The target is a DUF4440 domain-containing protein: MVHSYQQNKSDTISTIVEAVNVEALQDALALRRNVFIQGYLSQDFKAIETTLADNFRFVNGKAIHTRDSWHEILHNLWQSRDWQSQPLLPDRVRYHFFSLTECMITLYYKHEPTANVMQELWMQDDSVCYMRYGA

The starting design is a 69-residue minibinder: AAFRRDTDDEIDVMDAIVDAMMAEGLRFSPSALSDAELRRIVERARPRLAQIPGLSEEKIEDLVRRFRQ

Here is the predicted structure of the unmutated complex.
């Protein structure tokens, strides 16, 4: 029987499709995350809301906040004397893909007196995300 | 400036713990883990933690305790 390139070609096509899907998720994530960041910096919760899942939760230690209670936290932060509308650049960013539709982003910040860690769970179902706790 | 080296170690420890949590399929912060789960995660992270020079078991325990809060 002649060696068949059709089987290798099929495997290669499947690999290419998977690679394209991962790149598409990364591109979609970057676009949606930029909307989230710009909304945060602009104090625009309506823009932020477009990036949140229906079941969005913000976790701070053992406290779990809904969208509404998290909006209140942001509103208080935005009203703070110390608020600055400047990008906060993380010292390290890690991406952990659980699937083609689910990614955890971990952001590490060097802050005195202690380092700070924030996490965001993003799920591709209309480009929605969780903001996860760090401290 | 006094905490700059400590914050690098803290980031490296947390990164190792987070990687171990992701390898276990956990999607929660260390503060949501039971003591038994956290011990298992720290042991899974041990090979990476061992690569951090000067990191004592007491320091690891202290950092894990603080990250759980």
């Amino acid at each position: 029987m002649v060696h068949s390139y059709q089987q290798n070609k099929s495997d290669t096509i499947s690999t290419i499709v998977e690679a394209v899907n991962v790149e598409a998720l990364q591109d979609a994530l970057a676009l949606r995350r930029n909307v989230f960041i710009q909304g945060y910096l602009s104090q625009d919760f309506k823009a932020i809301e477009t990036t949140l899942a229906d079941n969005f939760r913000f976790v701070n230690g053992k406290a779990i906040h809904t969208r509404d209670s998290w909006h209140e936290i942001l509103h208080n932060l935005w009203q703070s004397r110390d608020w600055q509308s400047q990008p906060l650049l993380p010292d390290r960013v890690r991406y952990h893909f659980f699937s083609l539709t689910e990614c955890m982003i971990t952001l590490y910040y060097k802050h005195e007196p202690t380092a700070n860690v924030m996490q965001e769970l993003w799920m591709q179902d209309d480009s929605v995300c969780y903001m996860r706790y760090g401290a | 400036a006094a905490f700059r080296r400590d914050t690098d170690d803290e980031i490296d420890v947390m990164d190792a713990i987070v990687d171990a949590m992701m390898a276990e399929g956990l999607r929660f912060s260390p503060s949501a883990l039971s003591d038994a789960e956290l011990r298992r995660i720290v042991e899974r992270a041990r090979p990476r933690l061992a690569q951090i020079p000067g990191l004592s078991e007491e320091k690891i325990e202290d950092l894990v305790r603080r990250f759980r809060q």

The site lies mostly on the target's β-strands and adjoining loops. It offers positive charges at R92, R94 and K110, a negative charge at E102, and aromatic or aliphatic surface at H96, F98, M104, Y108 and V117. The binder meets it mainly with helix 1 and the loop that follows.

All structures and outcomes here are computational predictions, untested by experiment. Every substitution is in the binder, and each trial is built on the running best and compared with it.

## Trial 1

M14→A + R27→F + S31→R is predicted to weaken binding. In the starting design, M14 on helix 1 rests against target Y108 and V117, while loop residue R27 lies against target F98 and forms a salt bridge with target E102. S31 only grazes target G61. Alanine offers less packing surface and phenylalanine cannot pair with a carboxylate, so either could be responsible, but the variant has no reliable pose to confirm this.

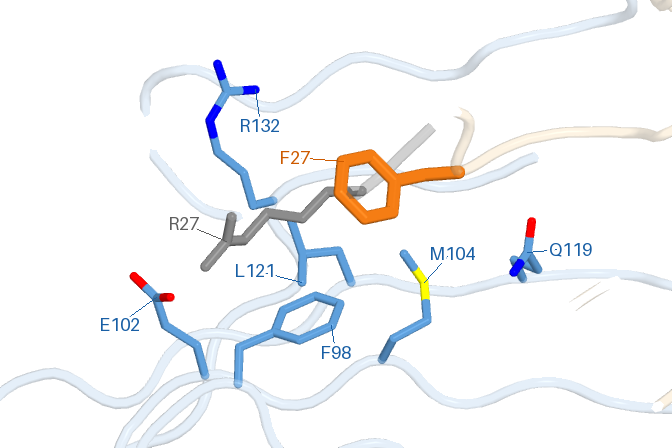
R27→F near target F98, E102 and M104, with the old side chain in gray, the new one in orange and target residues in blue. In every panel, a dashed line is a polar contact in that particular model; the text counts only contacts that most of the models share.

## Trial 2

With A1→R + I11→H, predicted affinity falls sharply. A1 has no stable contact, whereas I11 on helix 1 nestles among target R92, Y108, K110 and A115. The new contacts are uncertain, but a flat, polar imidazole is plausibly a poor substitute for a branched hydrocarbon beside a tyrosine ring and the aliphatic stems of arginine and lysine.

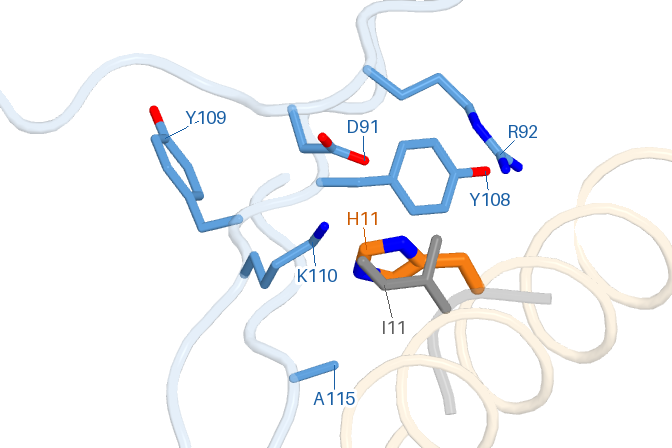
I11→H among target R92, Y108, K110 and A115.

## Trial 3

R27→K + F28→D is predicted to weaken binding greatly, and the variant cannot be placed with confidence. Lysine keeps the charge that pairs with target E102 but lacks the flat guanidinium group, which may suit target F98. Aspartate puts a negative charge in the same loop, where F28 had brushed target Q119. The two effects cannot be separated.

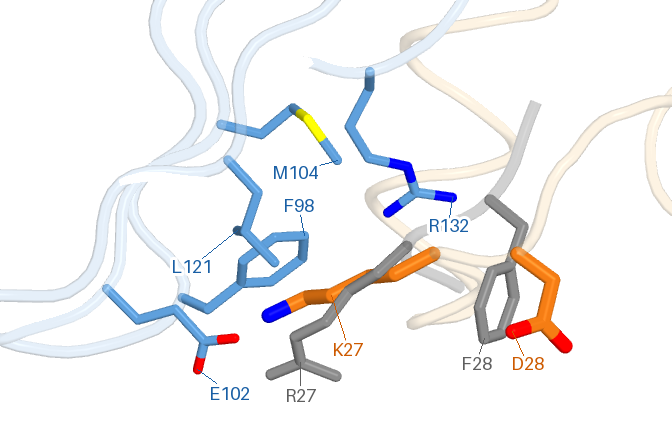
R27→K + F28→D, overlaid on the earlier pose beside target F98, E102 and R132.

## Trial 4

Predicted affinity drops steeply with R27→F + F28→D. Phenylalanine could in principle lie against target F98, but the loop trades a positive charge for a negative one near target E102. That mismatch is a reasonable explanation, although no dependable pose emerges.

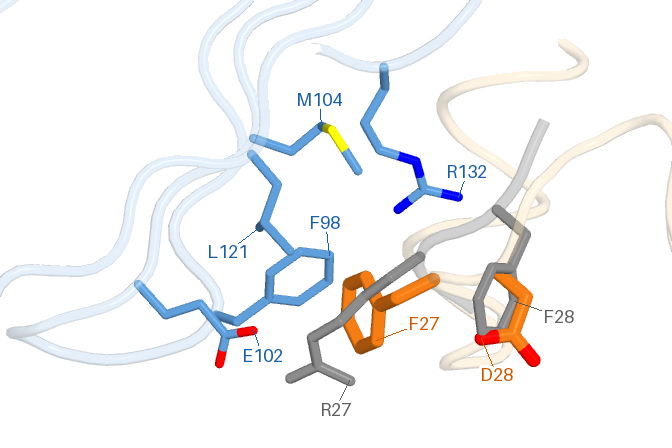
R27→F + F28→D, overlaid on the earlier pose beside target F98, E102 and M104.

## Trial 5

F3→V + R27→Q + R66→H lowers predicted affinity and leaves the binder's placement uncertain. F3 in the N-terminal loop and R66 on helix 3 make only glancing contact with target P113 and T114, respectively. Suspicion therefore falls on position 27, where glutamine can hydrogen-bond but cannot form a salt bridge. The starting design remains the running best.

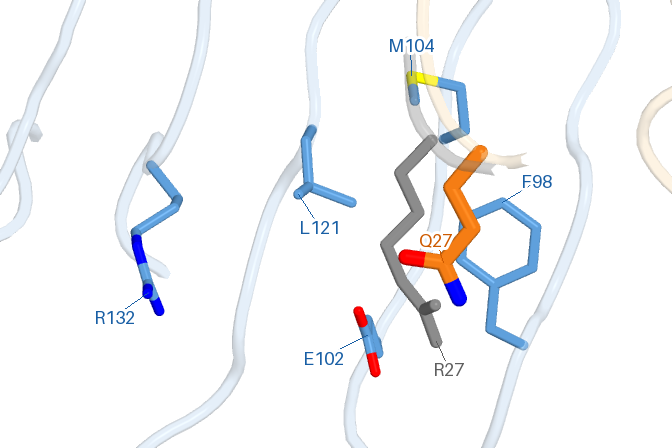
R27→Q near target F98, E102 and L121.

## Trial 6

F3→G + F28→I + F67→L is predicted to strengthen binding. On helix 3, L67 settles against target V117, where F67 had no stable contact. Position 28 shifts its light contact from target Q119 to target M104 and Y133, and G3 gives up the marginal contact with target P113. Elsewhere, binder S29 gains hydrogen bonds to target Y133, and binder R66 bonds to target T114.

Smaller side chains may let the loop and helix 3 fit more closely, though no single substitution can be credited. All three are carried forward.

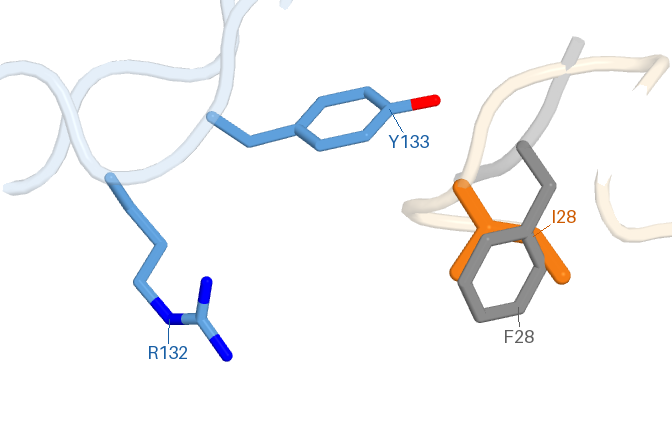
F28→I beside target R132 and Y133.

## Trial 7

D8→E + R27→Y + R68→T brings a large fall in predicted affinity. D8 on helix 1 forms a salt bridge with target K110, and glutamate keeps that charge with a longer reach. R68 on helix 3 has no lasting target contact. The variant's pose is unresolved, but tyrosine's inability to replace the charge pairing of R27 with target E102 is a likely contributor.

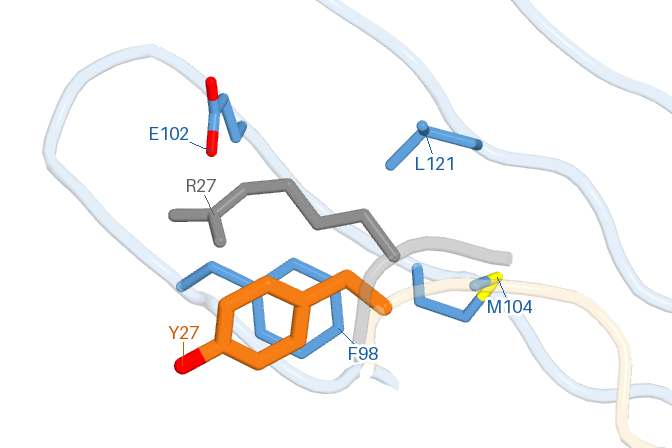
R27→Y near target F98, E102 and M104.

## Trial 8

Binding is predicted to be much weaker with R27→V + Q69→H. Valine is short and uncharged, so it probably cannot engage target F98 and E102 as arginine does. The binder's terminal Q69 makes a backbone-to-backbone hydrogen bond with target G61, which histidine could in principle retain. The modelled complex is too uncertain to show whether it does.

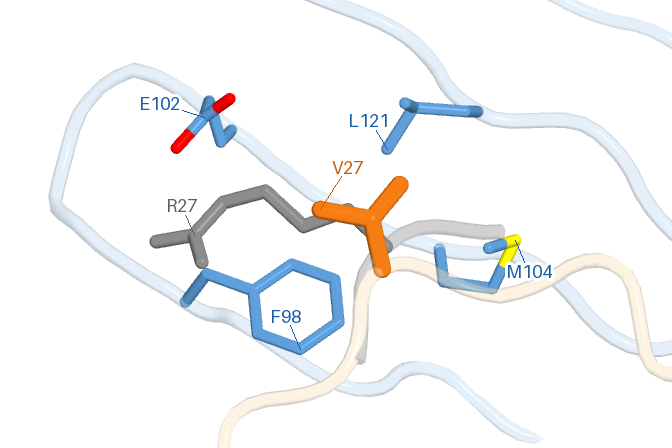
R27→V, overlaid on the earlier pose beside target F98, E102 and L121.

## Trial 9

D19→Y + M22→S is predicted to weaken binding substantially. Both positions are on helix 1: D19 forms a salt bridge with target R94 and a hydrogen bond with target H96, and M22 covers target H96, F98 and M104. Tyrosine replaces the charge with bulk, while serine is small and polar. Both changes plausibly disrupt this patch, though the new contacts cannot be assigned.

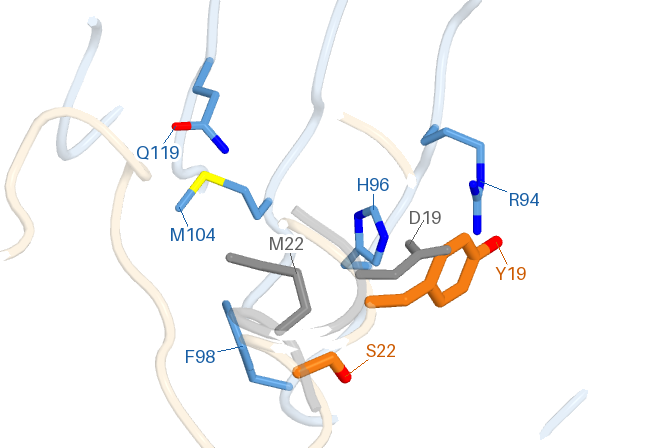
D19→Y + M22→S, overlaid on the earlier pose beside target R94, H96, F98 and M104.

## Trial 10

With D8→Q + L67→K, predicted affinity falls far below that of the running best. Glutamine removes the charge that pairs with target K110, and lysine brings a charge to the nonpolar contact with target V117. Either could be costly, and there is no trustworthy pose to distinguish them.

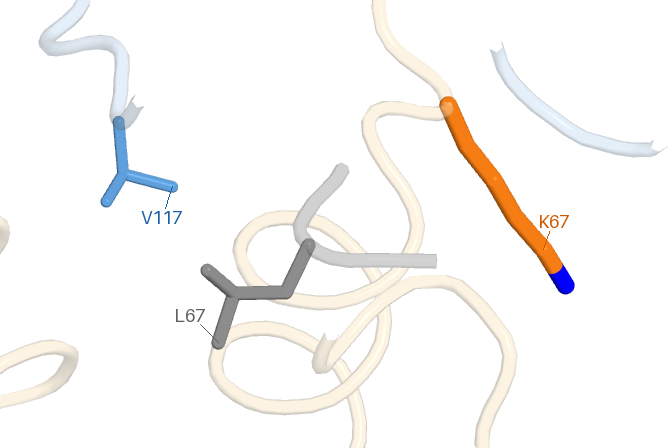
L67→K, overlaid on the earlier pose beside target V117.

## Trial 11

D19→E + I28→F is predicted to weaken binding severely, with no well-defined complex. Glutamate keeps the charge, but its extra methylene may misalign the carboxylate with target R94 and H96. Phenylalanine restores the starting residue and may unsettle the loop near target M104 and Y133. The earlier contacts alone do not explain so large a loss.

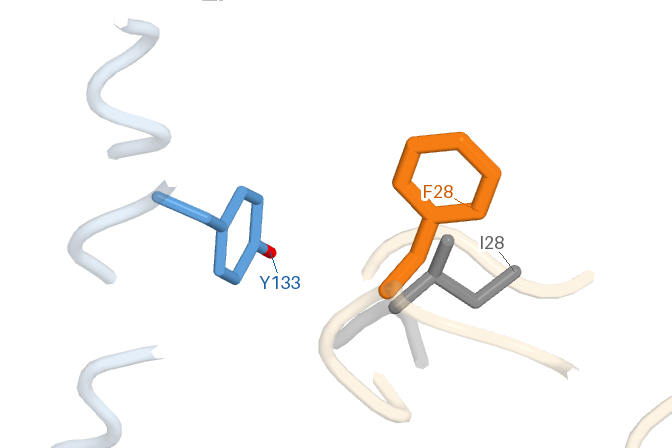
I28→F beside target Y133.

## Trial 12

I11→N + R27→Y sharply reduces predicted affinity. Asparagine puts a polar amide where isoleucine lies against target R92, Y108 and K110, and tyrosine removes the charge facing target E102. The binder may thus lose its hold at both ends of helix 1, although its position is uncertain. The trial 6 design remains the running best.

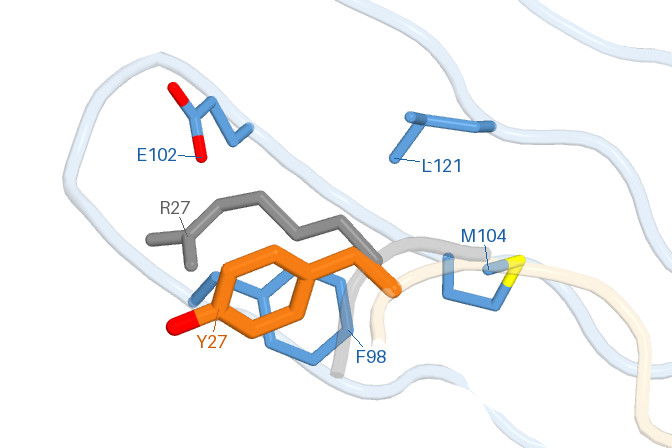
R27→Y beside target F98, E102, M104 and L121.

## Trial 13

Predicted affinity rises with E10→D + L67→I. On helix 1, E10 hydrogen-bonds to the backbone of target A115, whereas the shorter D10 has no stable contact. I67 exchanges leucine's packing against target V117 for glancing contact with target T114, A115 and N116. The side-chain hydrogen bond from binder S29 to target Y133 disappears, as does the bond from binder R66 to target T114. These changes, mostly losses, do not explain the gain. Both substitutions are carried forward.

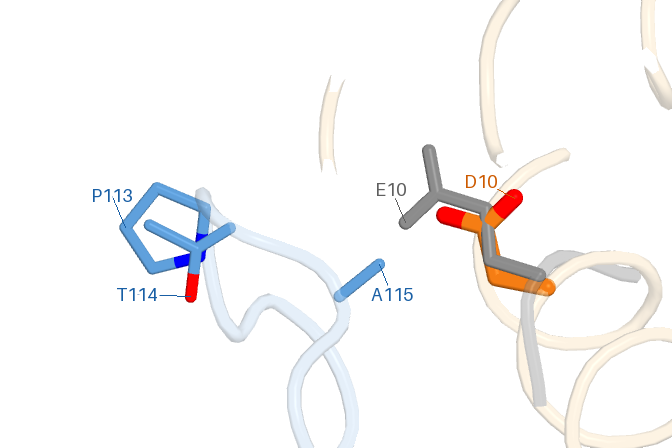
E10→D near target P113, T114 and A115.

## Trial 14

A1→S + D6→L is predicted to strengthen binding. Position 1 has no stable contact before or after. D6, in the same loop, also has none, but L6 lies against target K110 and N116 and makes a backbone-to-backbone hydrogen bond with that lysine. Binder R5 now contacts and hydrogen-bonds to target H111, and binder S31 bonds to the backbone of target G61, while binder D15 loses its salt bridge with target R92.

Leucine may draw the N-terminal loop onto the target by covering the lysine's aliphatic stem, although it is not tested alone. Both substitutions join the running best.

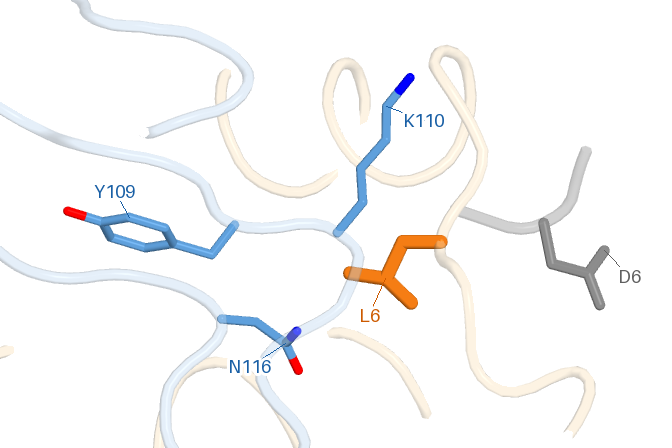
D6→L beside target Y109, K110 and N116, with the earlier binder overlaid on the new pose.

## Trial 15

R5→D + S29→V leaves predicted affinity about the same. D5 keeps the contacts with target K110 and H111 and removes a positive charge close to that lysine. V29 trades a backbone hydrogen bond to target Y133 for packing against target V59, Y133 and A135.

Helix 1 contacts also shift: D8 replaces D12 in pairing with target R92, M14 moves from target V117 to Q119, D15 gains a hydrogen bond to target H96, and I11 loses target K110. Gains and losses may cancel, and neither substitution is kept.

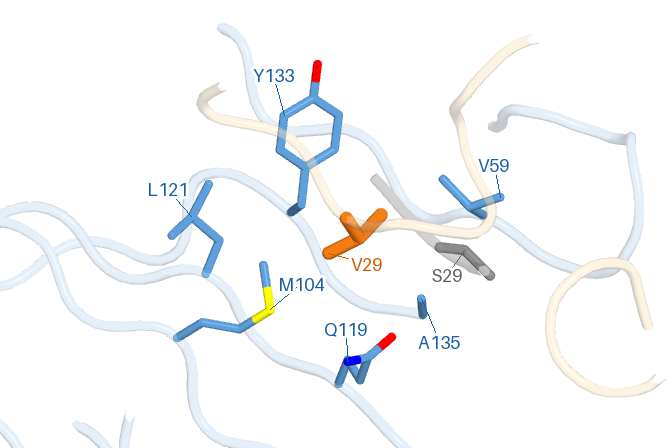
S29→V among target V59, Y133 and A135.

## Trial 16

D19→R + R27→P is predicted to weaken binding greatly. Arginine at position 19 reverses the charge facing target R94. Proline constrains the loop, cannot pair with target E102 and is unlikely to match the packing of R27 against target F98 and L121. Without a reliable pose these explanations remain inferences, and the running best is unchanged.

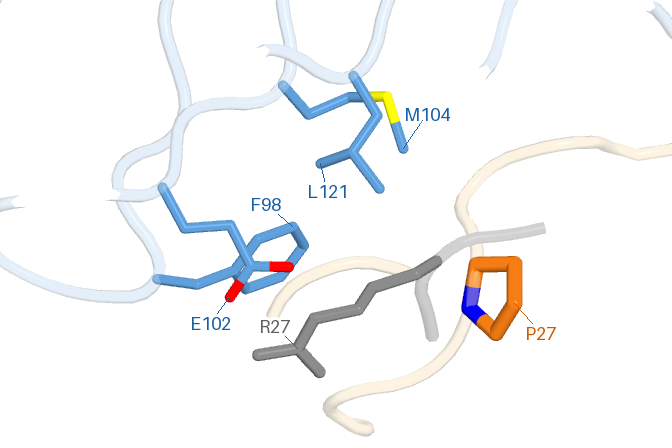
R27→P, overlaid on the earlier pose beside target F98, E102 and L121.

## The overall best design

The best design comes from trial 14: SAGRRLTDDDIDVMDAIVDAMMAEGLRISPSALSDAELRRIVERARPRLAQIPGLSEEKIEDLVRRIRQ

It differs from the start by A1→S + F3→G + D6→L + E10→D + F28→I + F67→I. Its predicted affinity is far higher, and its interface is modelled with confidence.

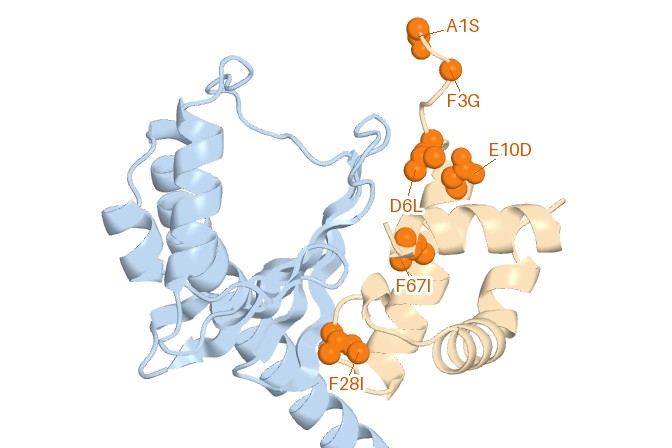
The final complex, with the target in pale blue, the binder in pale orange and side chains that differ from the start as orange spheres.

## What the predictions favor

The predictions favor a helix 1 that combines acidic and nonpolar side chains. Binder D8, D12, D15 and D19 meet the positive charges of target K110, R92 and R94. Between them, binder I11, M14, V18 and M22 cover the strand surface around target Y108, V117, T106, F98 and M104. In the following loop, arginine at position 27 supplies both packing against target F98 and a charge partner for target E102. Every variant that replaces it, even with lysine, has lower predicted affinity, although each also carries other substitutions.

Around this core, the favored design has branched aliphatic residues at positions 6, 28 and 67, each introduced alongside other changes. Hydrogen bonds from binder R5, L6, S29, S31 and R66 line the edges, and positions 5 and 29 tolerate at least aspartate and valine together.

The predictions argue against polar or small replacements for binder I11, M14 and M22, against removing or reversing the charges of D8, D19 and R27, and against adding charge at positions 28 and 67. They favor keeping the central salt bridges and nonpolar packing while adjusting the fit at the periphery.